Designing a minibinder for an Acidimicrobiales DUF721 protein

This site on the DUF721 domain-containing protein from Acidimicrobiales mixes oily helical surface with charged side chains, so a binder has to cover hydrophobic groups without leaving nearby charges cut off from water and unpaired. All structures and binding outcomes here are computed, and none is measured in an assay.

Target sequence: MTWESSYNKKKQPQKINTLLNSLMHKLAGTSTDEIDQIFENWVSIIGEKLAEYSRPTHIKNNCLYIQVDDSAVAKELQWRNENIIEKINTTLPNTSIKETKIRLKKEN

Starting binder, 72 residues: HNPREKLLLKIVEILFKIYDILKKIVDIALKIMKKLPGEEGEKIKSIIRSHLFSILRSFKKAVNFVQDLMNQ

Predicted complex (target, then binder):
Amino acid sequence: MTWESSYNKKKQPQKINTLLNSLMHKLAGTSTDEIDQIFENWVSIIGEKLAEYSRPTHIKNNCLYIQVDDSAVAKELQWRNENIIEKINTTLPNTSIKETKIRLKKEN
Amino acid sequence: HNPREKLLLKIVEILFKIYDILKKIVDIALKIMKKLPGEEGEKIKSIIRSHLFSILRSFKKAVNFVQDLMNQ
């Protein structure tokens, strides 16, 4: 029994990740909104590395607004702007995003 | 006894408590959002989901960090 208790504790962070994934899918499944579908598929759209330092916030006039954590990520996303737009529209064929705008998290 | 392992296990317990709180918050938010009609309701739902997704992703990063520490 002792090994099972220790084993369970070491695996608990992975169990939390599974629970979080399920919770995020539940939250996304209550919406047909383009922004929520982009949220759900963000890693698929821009890749794991960039997704860790960025998040889509909203859509206005077919423009996706993206908040990023640092200027290096902002430059990378701007450089890939058209590729990101193509990836969004192919991954989510019901969307009509035509441009992106990048905002740094710390404006002050 | 190993103080680092004891600390990491305590942190995992705290992570589970935080998850329980987050789950309750999301479940309450889902119930509230079902009661928000019309286009104004959809705008409010989008704002709520955006903040909840951001919080959940940030928490997932913290969980992954702890998992990495435990794998050392």

Initially, the binder's first helix runs along the target from K9 to T30, while its second meets the same stretch and reaches target D36 and F39. Every substitution is in the binder, and each mutant is made from and compared with the working design, the best so far.

Following F16->E + K61->N, the binder is predicted to bind about as tightly as before. In the first helix, glutamate keeps the ring's contact with target I16 but gives up target Q12 and K15. In the second, K61 was only grazing target E52. Neither substitution is kept.

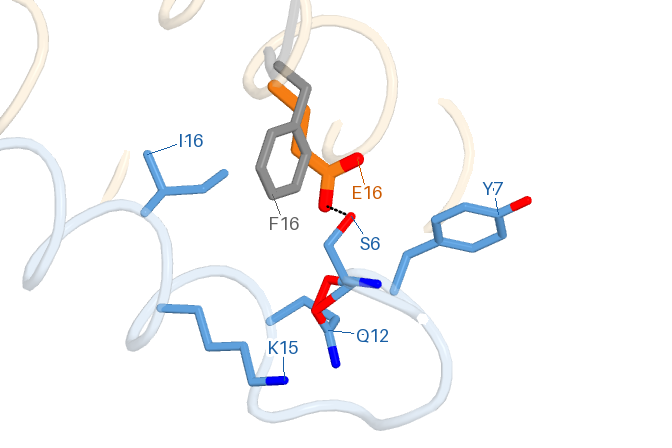
F16->E beside target Q12, K15 and I16, with the old side chain gray, the new one orange and target residues blue. In every panel, a dashed line is a polar contact in that particular model; the description keeps to bonds found in a majority of the models.

With Y19->D + R49->V, the modelled association seems to deteriorate. Binder Y19 lay against target L19 and L20, while R49 touched target L27, hydrogen-bonded to T30 and paired with D36. The mutant cannot be placed reliably, and either loss could be responsible.

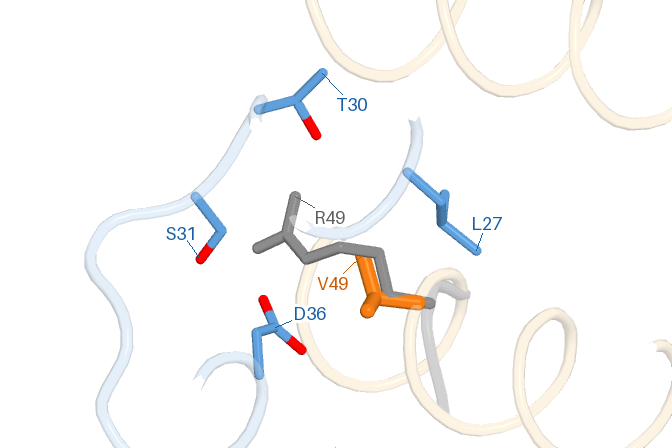
R49->V laid onto the earlier pose, near target L27, T30 and D36.

The model estimates that F16->V leaves binding essentially unchanged. Valine still reaches target Q12 and I16, suggesting that an aromatic ring is dispensable here. The working design retains phenylalanine.

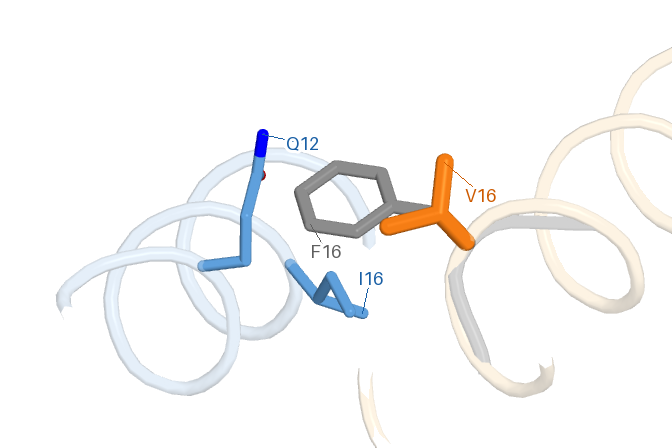
F16->V near target Q12 and I16, with the old binder laid onto the new pose.

Relative to the working design, H51->T makes the predicted interaction neither stronger nor weaker. Neither side chain at this second-helix position touches the target steadily. Binder R49 loses its salt bridge to target D36 at no evident cost, and histidine stays.

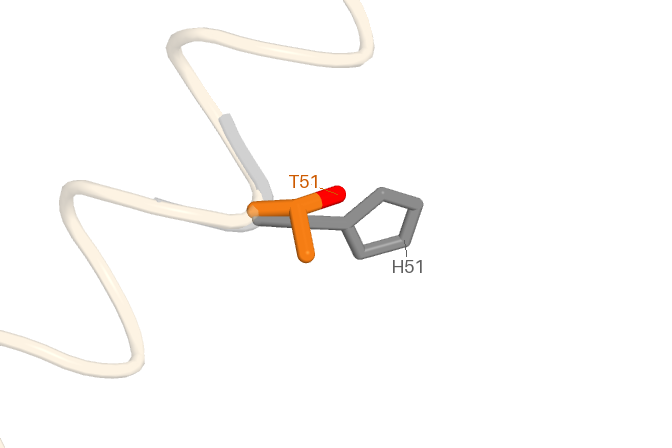
H51->T, with no target residue near enough to draw.

The F16->M change is computed to be neutral for binding and is not adopted. Flexible methionine trades target Q12 and K15 for L19 while holding I16, the contact that glutamate and valine also preserve.

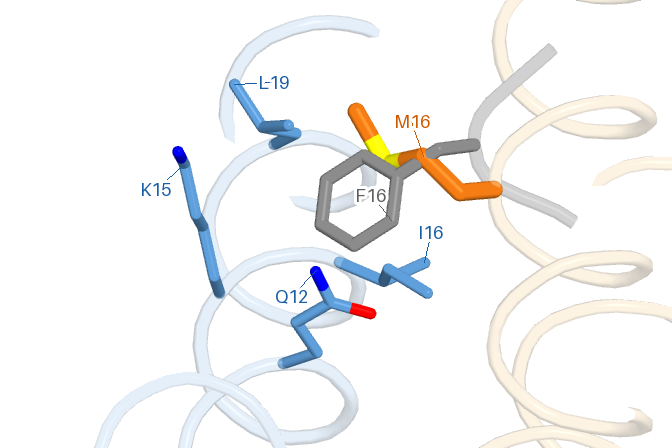
F16->M among target Q12, K15, I16 and L19.

Following D20->N + R49->Y, the binder is expected to bind more tightly, and this mutant becomes the working design. Tyrosine keeps target L27 and reaches the target's strand residues H58 and K60, hydrogen-bonding to the latter. Binder F53 gains target I35 and H58, and binder R57 takes over the salt bridge to target D36. Position 20 makes no steady contact, so the ring's reach to the strand is the likelier cause, though this pair does not isolate it.

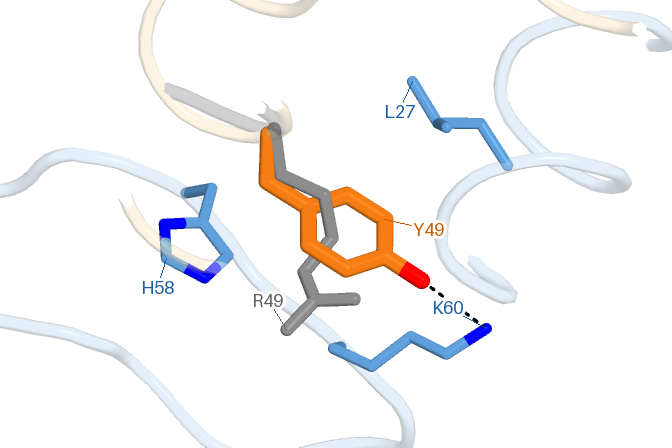
R49->Y near target L27, H58 and K60, with the old binder laid onto the new pose.

With F16->W, the predicted association seems to deteriorate sharply. Tryptophan adds contacts with target K9, K15 and L19, but binder L15, Y19 and F53 lose target I16, L23 and I35, respectively. The larger ring may disturb how both helices sit.

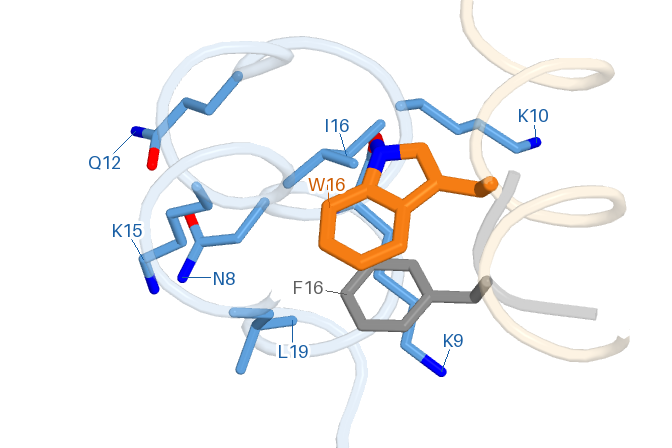
F16->W among target K9, K15, I16 and L19.

The model estimates that K60->F greatly diminishes binding. In the working design, this second-helix lysine hydrogen-bonds to target T32 and forms salt bridges with target D33 and D36. Phenylalanine can do neither, a plausible explanation, although the mutant has no dependable pose.

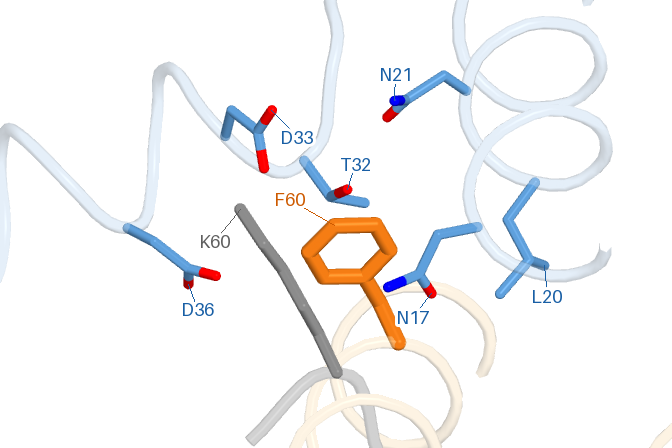
Binder K60->F near target T32, D33 and D36.

Relative to the working design, E5->R + D27->N makes the computed interaction much weaker. Position 5 has no steady contact either way, while at 27 a salt bridge to target K26 becomes a hydrogen bond. Both substitutions make the first helix more positive, which may suit this lysine-rich target poorly.

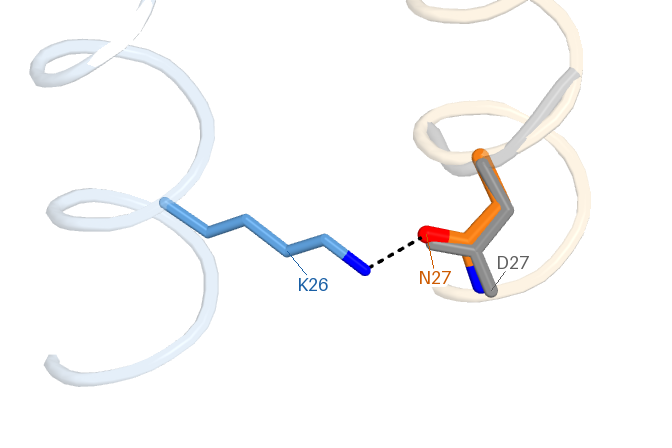
D27->N beside target K26, with the old binder laid onto the new pose.

The L15->R + K61->Q change badly hurts predicted binding. Binder L15 rested on target I16, whereas K61 only brushed target E40. Placing a charge against hydrophobic surface is the likelier problem, but no trustworthy pose is available to confirm it.

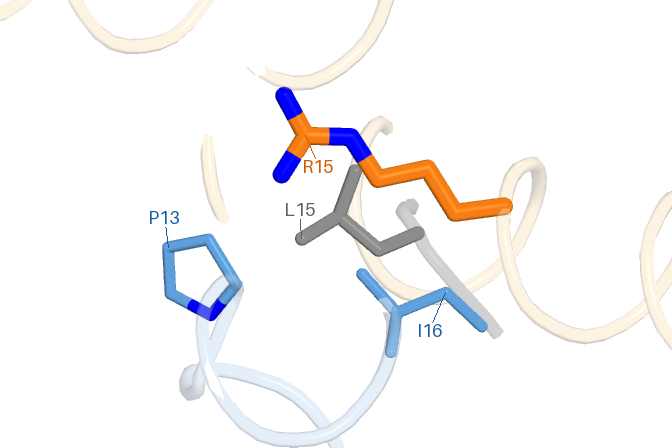
L15->R near target P13 and I16.

Following F16->A, the binder is predicted to bind far less tightly. Alanine scarcely reaches target I16, and binder L15 and F59 lose that residue too. Position 16 seems to need moderate bulk, although the tolerated replacements were made in the starting design.

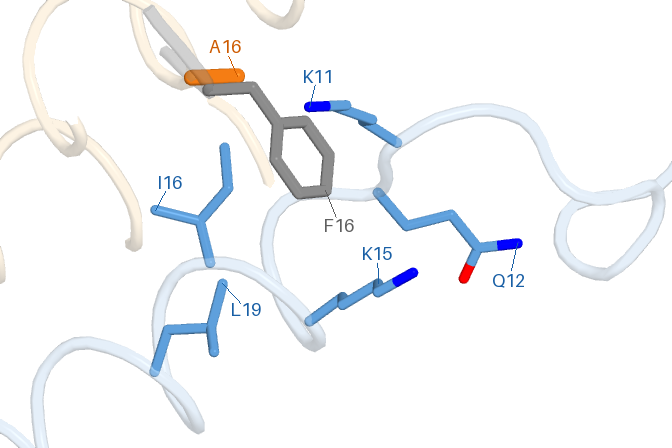
F16->A near target Q12, K15, I16 and L19.

With R57->K, the modelled association seems to deteriorate severely. Arginine paired with target D36 and lay against F39, whereas lysine settles on target M24. Binder K60 also loses its salt bridge to target D33. Charge alone appears insufficient, perhaps because arginine's reach and flat end group matter.

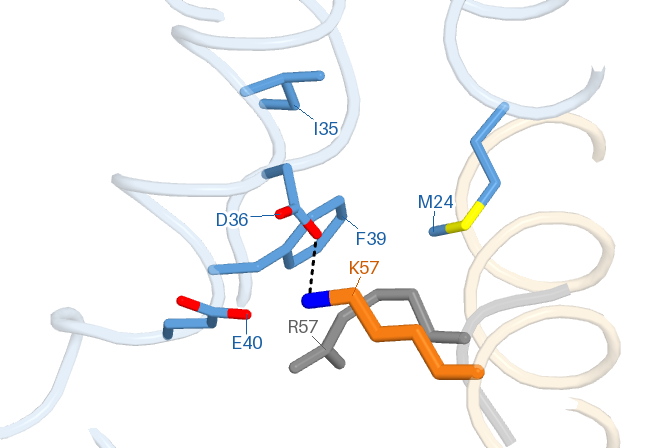
R57->K among target M24, D36 and F39.

The model estimates that F53->Y diminishes binding steeply. This second-helix phenylalanine nestles among target M24, L27, A28, I35, H58 and I59. The mutant yields no reliable placement, and an added hydroxyl probably lacks room or a partner in that largely nonpolar pocket.

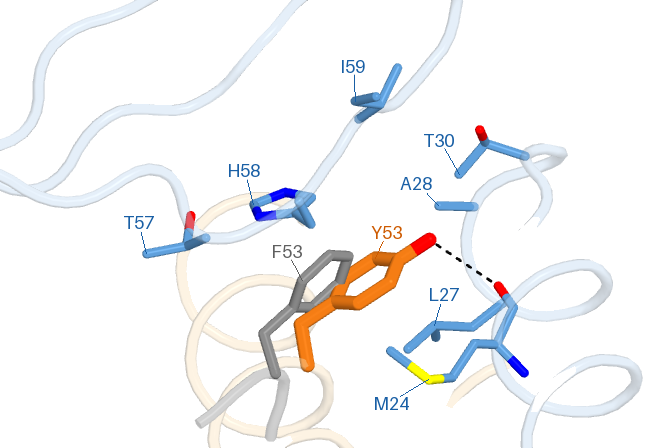
F53->Y among target M24, L27, A28, H58 and I59.

Relative to the working design, L15->N + Y49->R makes the predicted interaction weaker. Asparagine hardly meets target I16. Arginine hydrogen-bonds to target L27 and T30 but abandons target H58 and K60, and the binder shifts. This fits a role for tyrosine, though position 15 may share the blame.

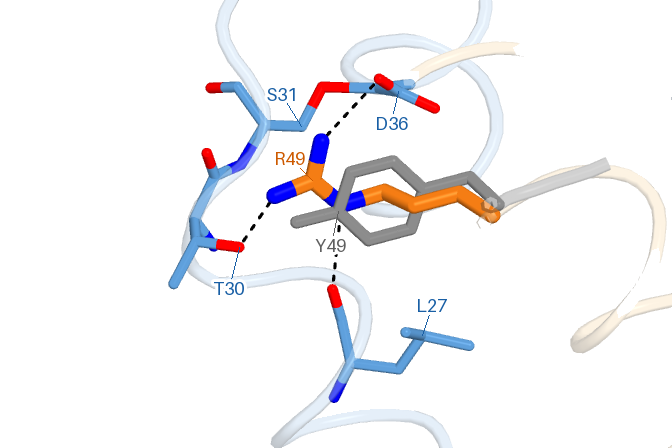
Y49->R near target L27, T30 and S31, with the old binder laid onto the new pose.

The R57->W change hurts computed binding. Tryptophan touches target M24, F39 and R55 and hydrogen-bonds to the target backbone at P56. As with lysine, salt bridges to target D36 (from position 57) and D33 (from binder K60) vanish, and the new contacts apparently do not compensate.

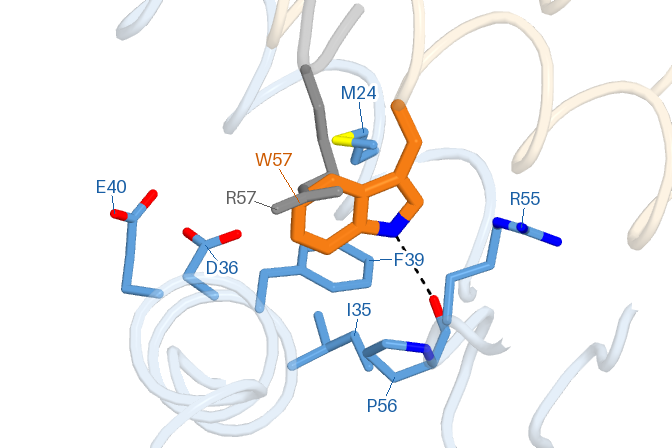
R57->W among target M24, D36, F39, R55 and P56.

Following L56->A, the binder is expected to bind far more tightly, and the working design adopts it. Alanine still touches target M24. Binder L22 gains target L23, binder F53 gains target T30, and binder Y49 hydrogen-bonds to the backbone of target L27. The smaller side chain may let the helices seat more closely, outweighing the loss of binder L15's contact with target I16 and binder R57's bridge to target D36.

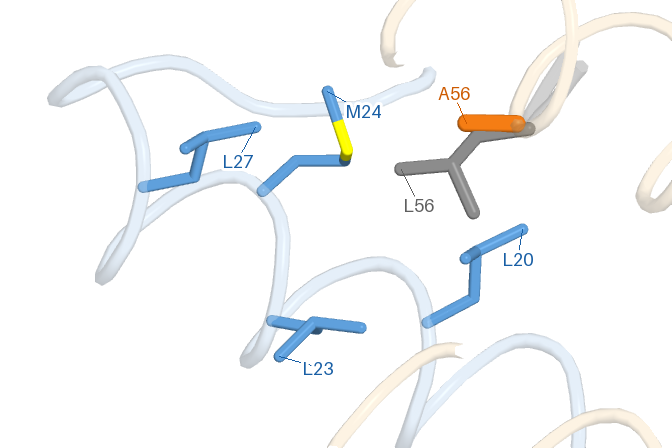
L56->A near target L20, L23, M24 and L27.

With F16->K + Q67->S, the predicted association seems to deteriorate. Lysine keeps target I16 and hydrogen-bonds to target Q12, but brings positive charge to a basic stretch. Serine, late in the second helix, keeps target P13 yet lacks glutamine's hydrogen bonds to the target backbone at K10 and Q14. Either could explain the decline.

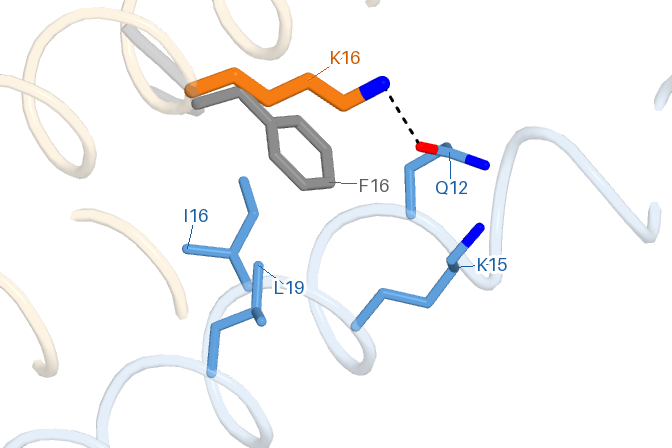
F16->K near target Q12, K15 and I16.

The model estimates that F59->W + K60->Y greatly diminishes binding. Binder F59 covered target I16 and L20, while binder K60 paired with target D33 and D36. No credible pose emerges. Losing the lysine may suffice, as K60->F suggests, so tryptophan's own effect is unknown.

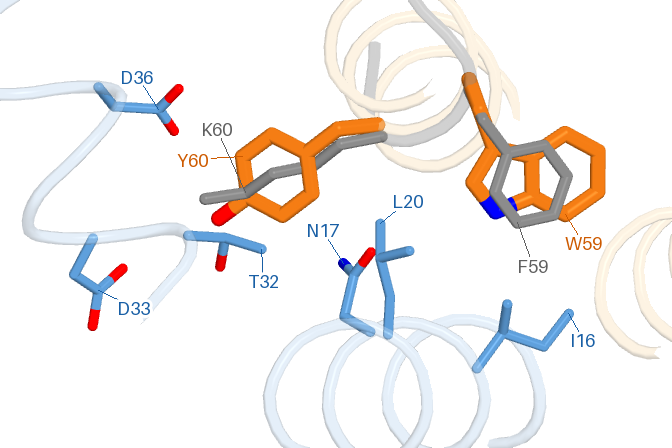
F59->W + K60->Y laid onto the earlier pose, near target I16, L20, D33 and D36.

The best design overall carries D20->N + R49->Y + L56->A. It is predicted to bind far better than the start, with a confidently modelled interface.

Final binder: HNPREKLLLKIVEILFKIYNILKKIVDIALKIMKKLPGEEGEKIKSIIYSHLFSIARSFKKAVNFVQDLMNQ

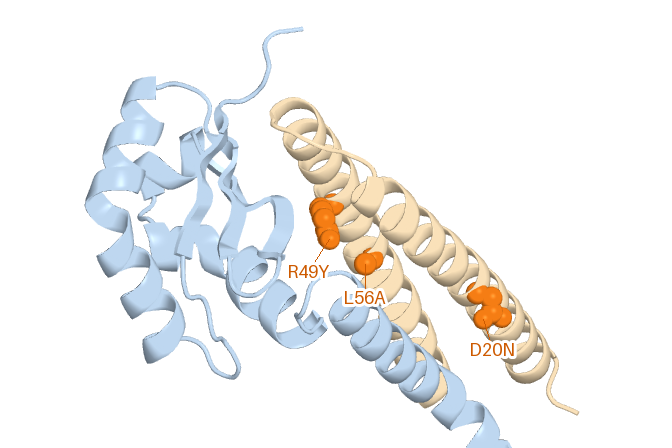
The final complex, with the target pale blue, the binder pale orange and side chains that differ from the start as orange spheres.

The predictions favor a binder that covers target I16, L20, L23, M24 and L27 with a closely fitted hydrophobic face. On the binder's second helix, that means phenylalanine at 53, a small alanine at 56 and probably tyrosine at 49 to reach the target strand. On the first, position 16 appears to need enough bulk to touch target I16, but less than tryptophan.

Around that face, the predictions favor binder K60 against target D33 and D36, and binder R57, which ends up on target F39 and paired with E40. Binder D27 opposite target K26, Q67 against the target backbone, and L15 and Y19 also look worth keeping, though that evidence comes from paired substitutions. Avoid a hydroxyl on the ring at 53, aromatics at 60, lysine or tryptophan at 57, and probably extra positive charge on the first helix.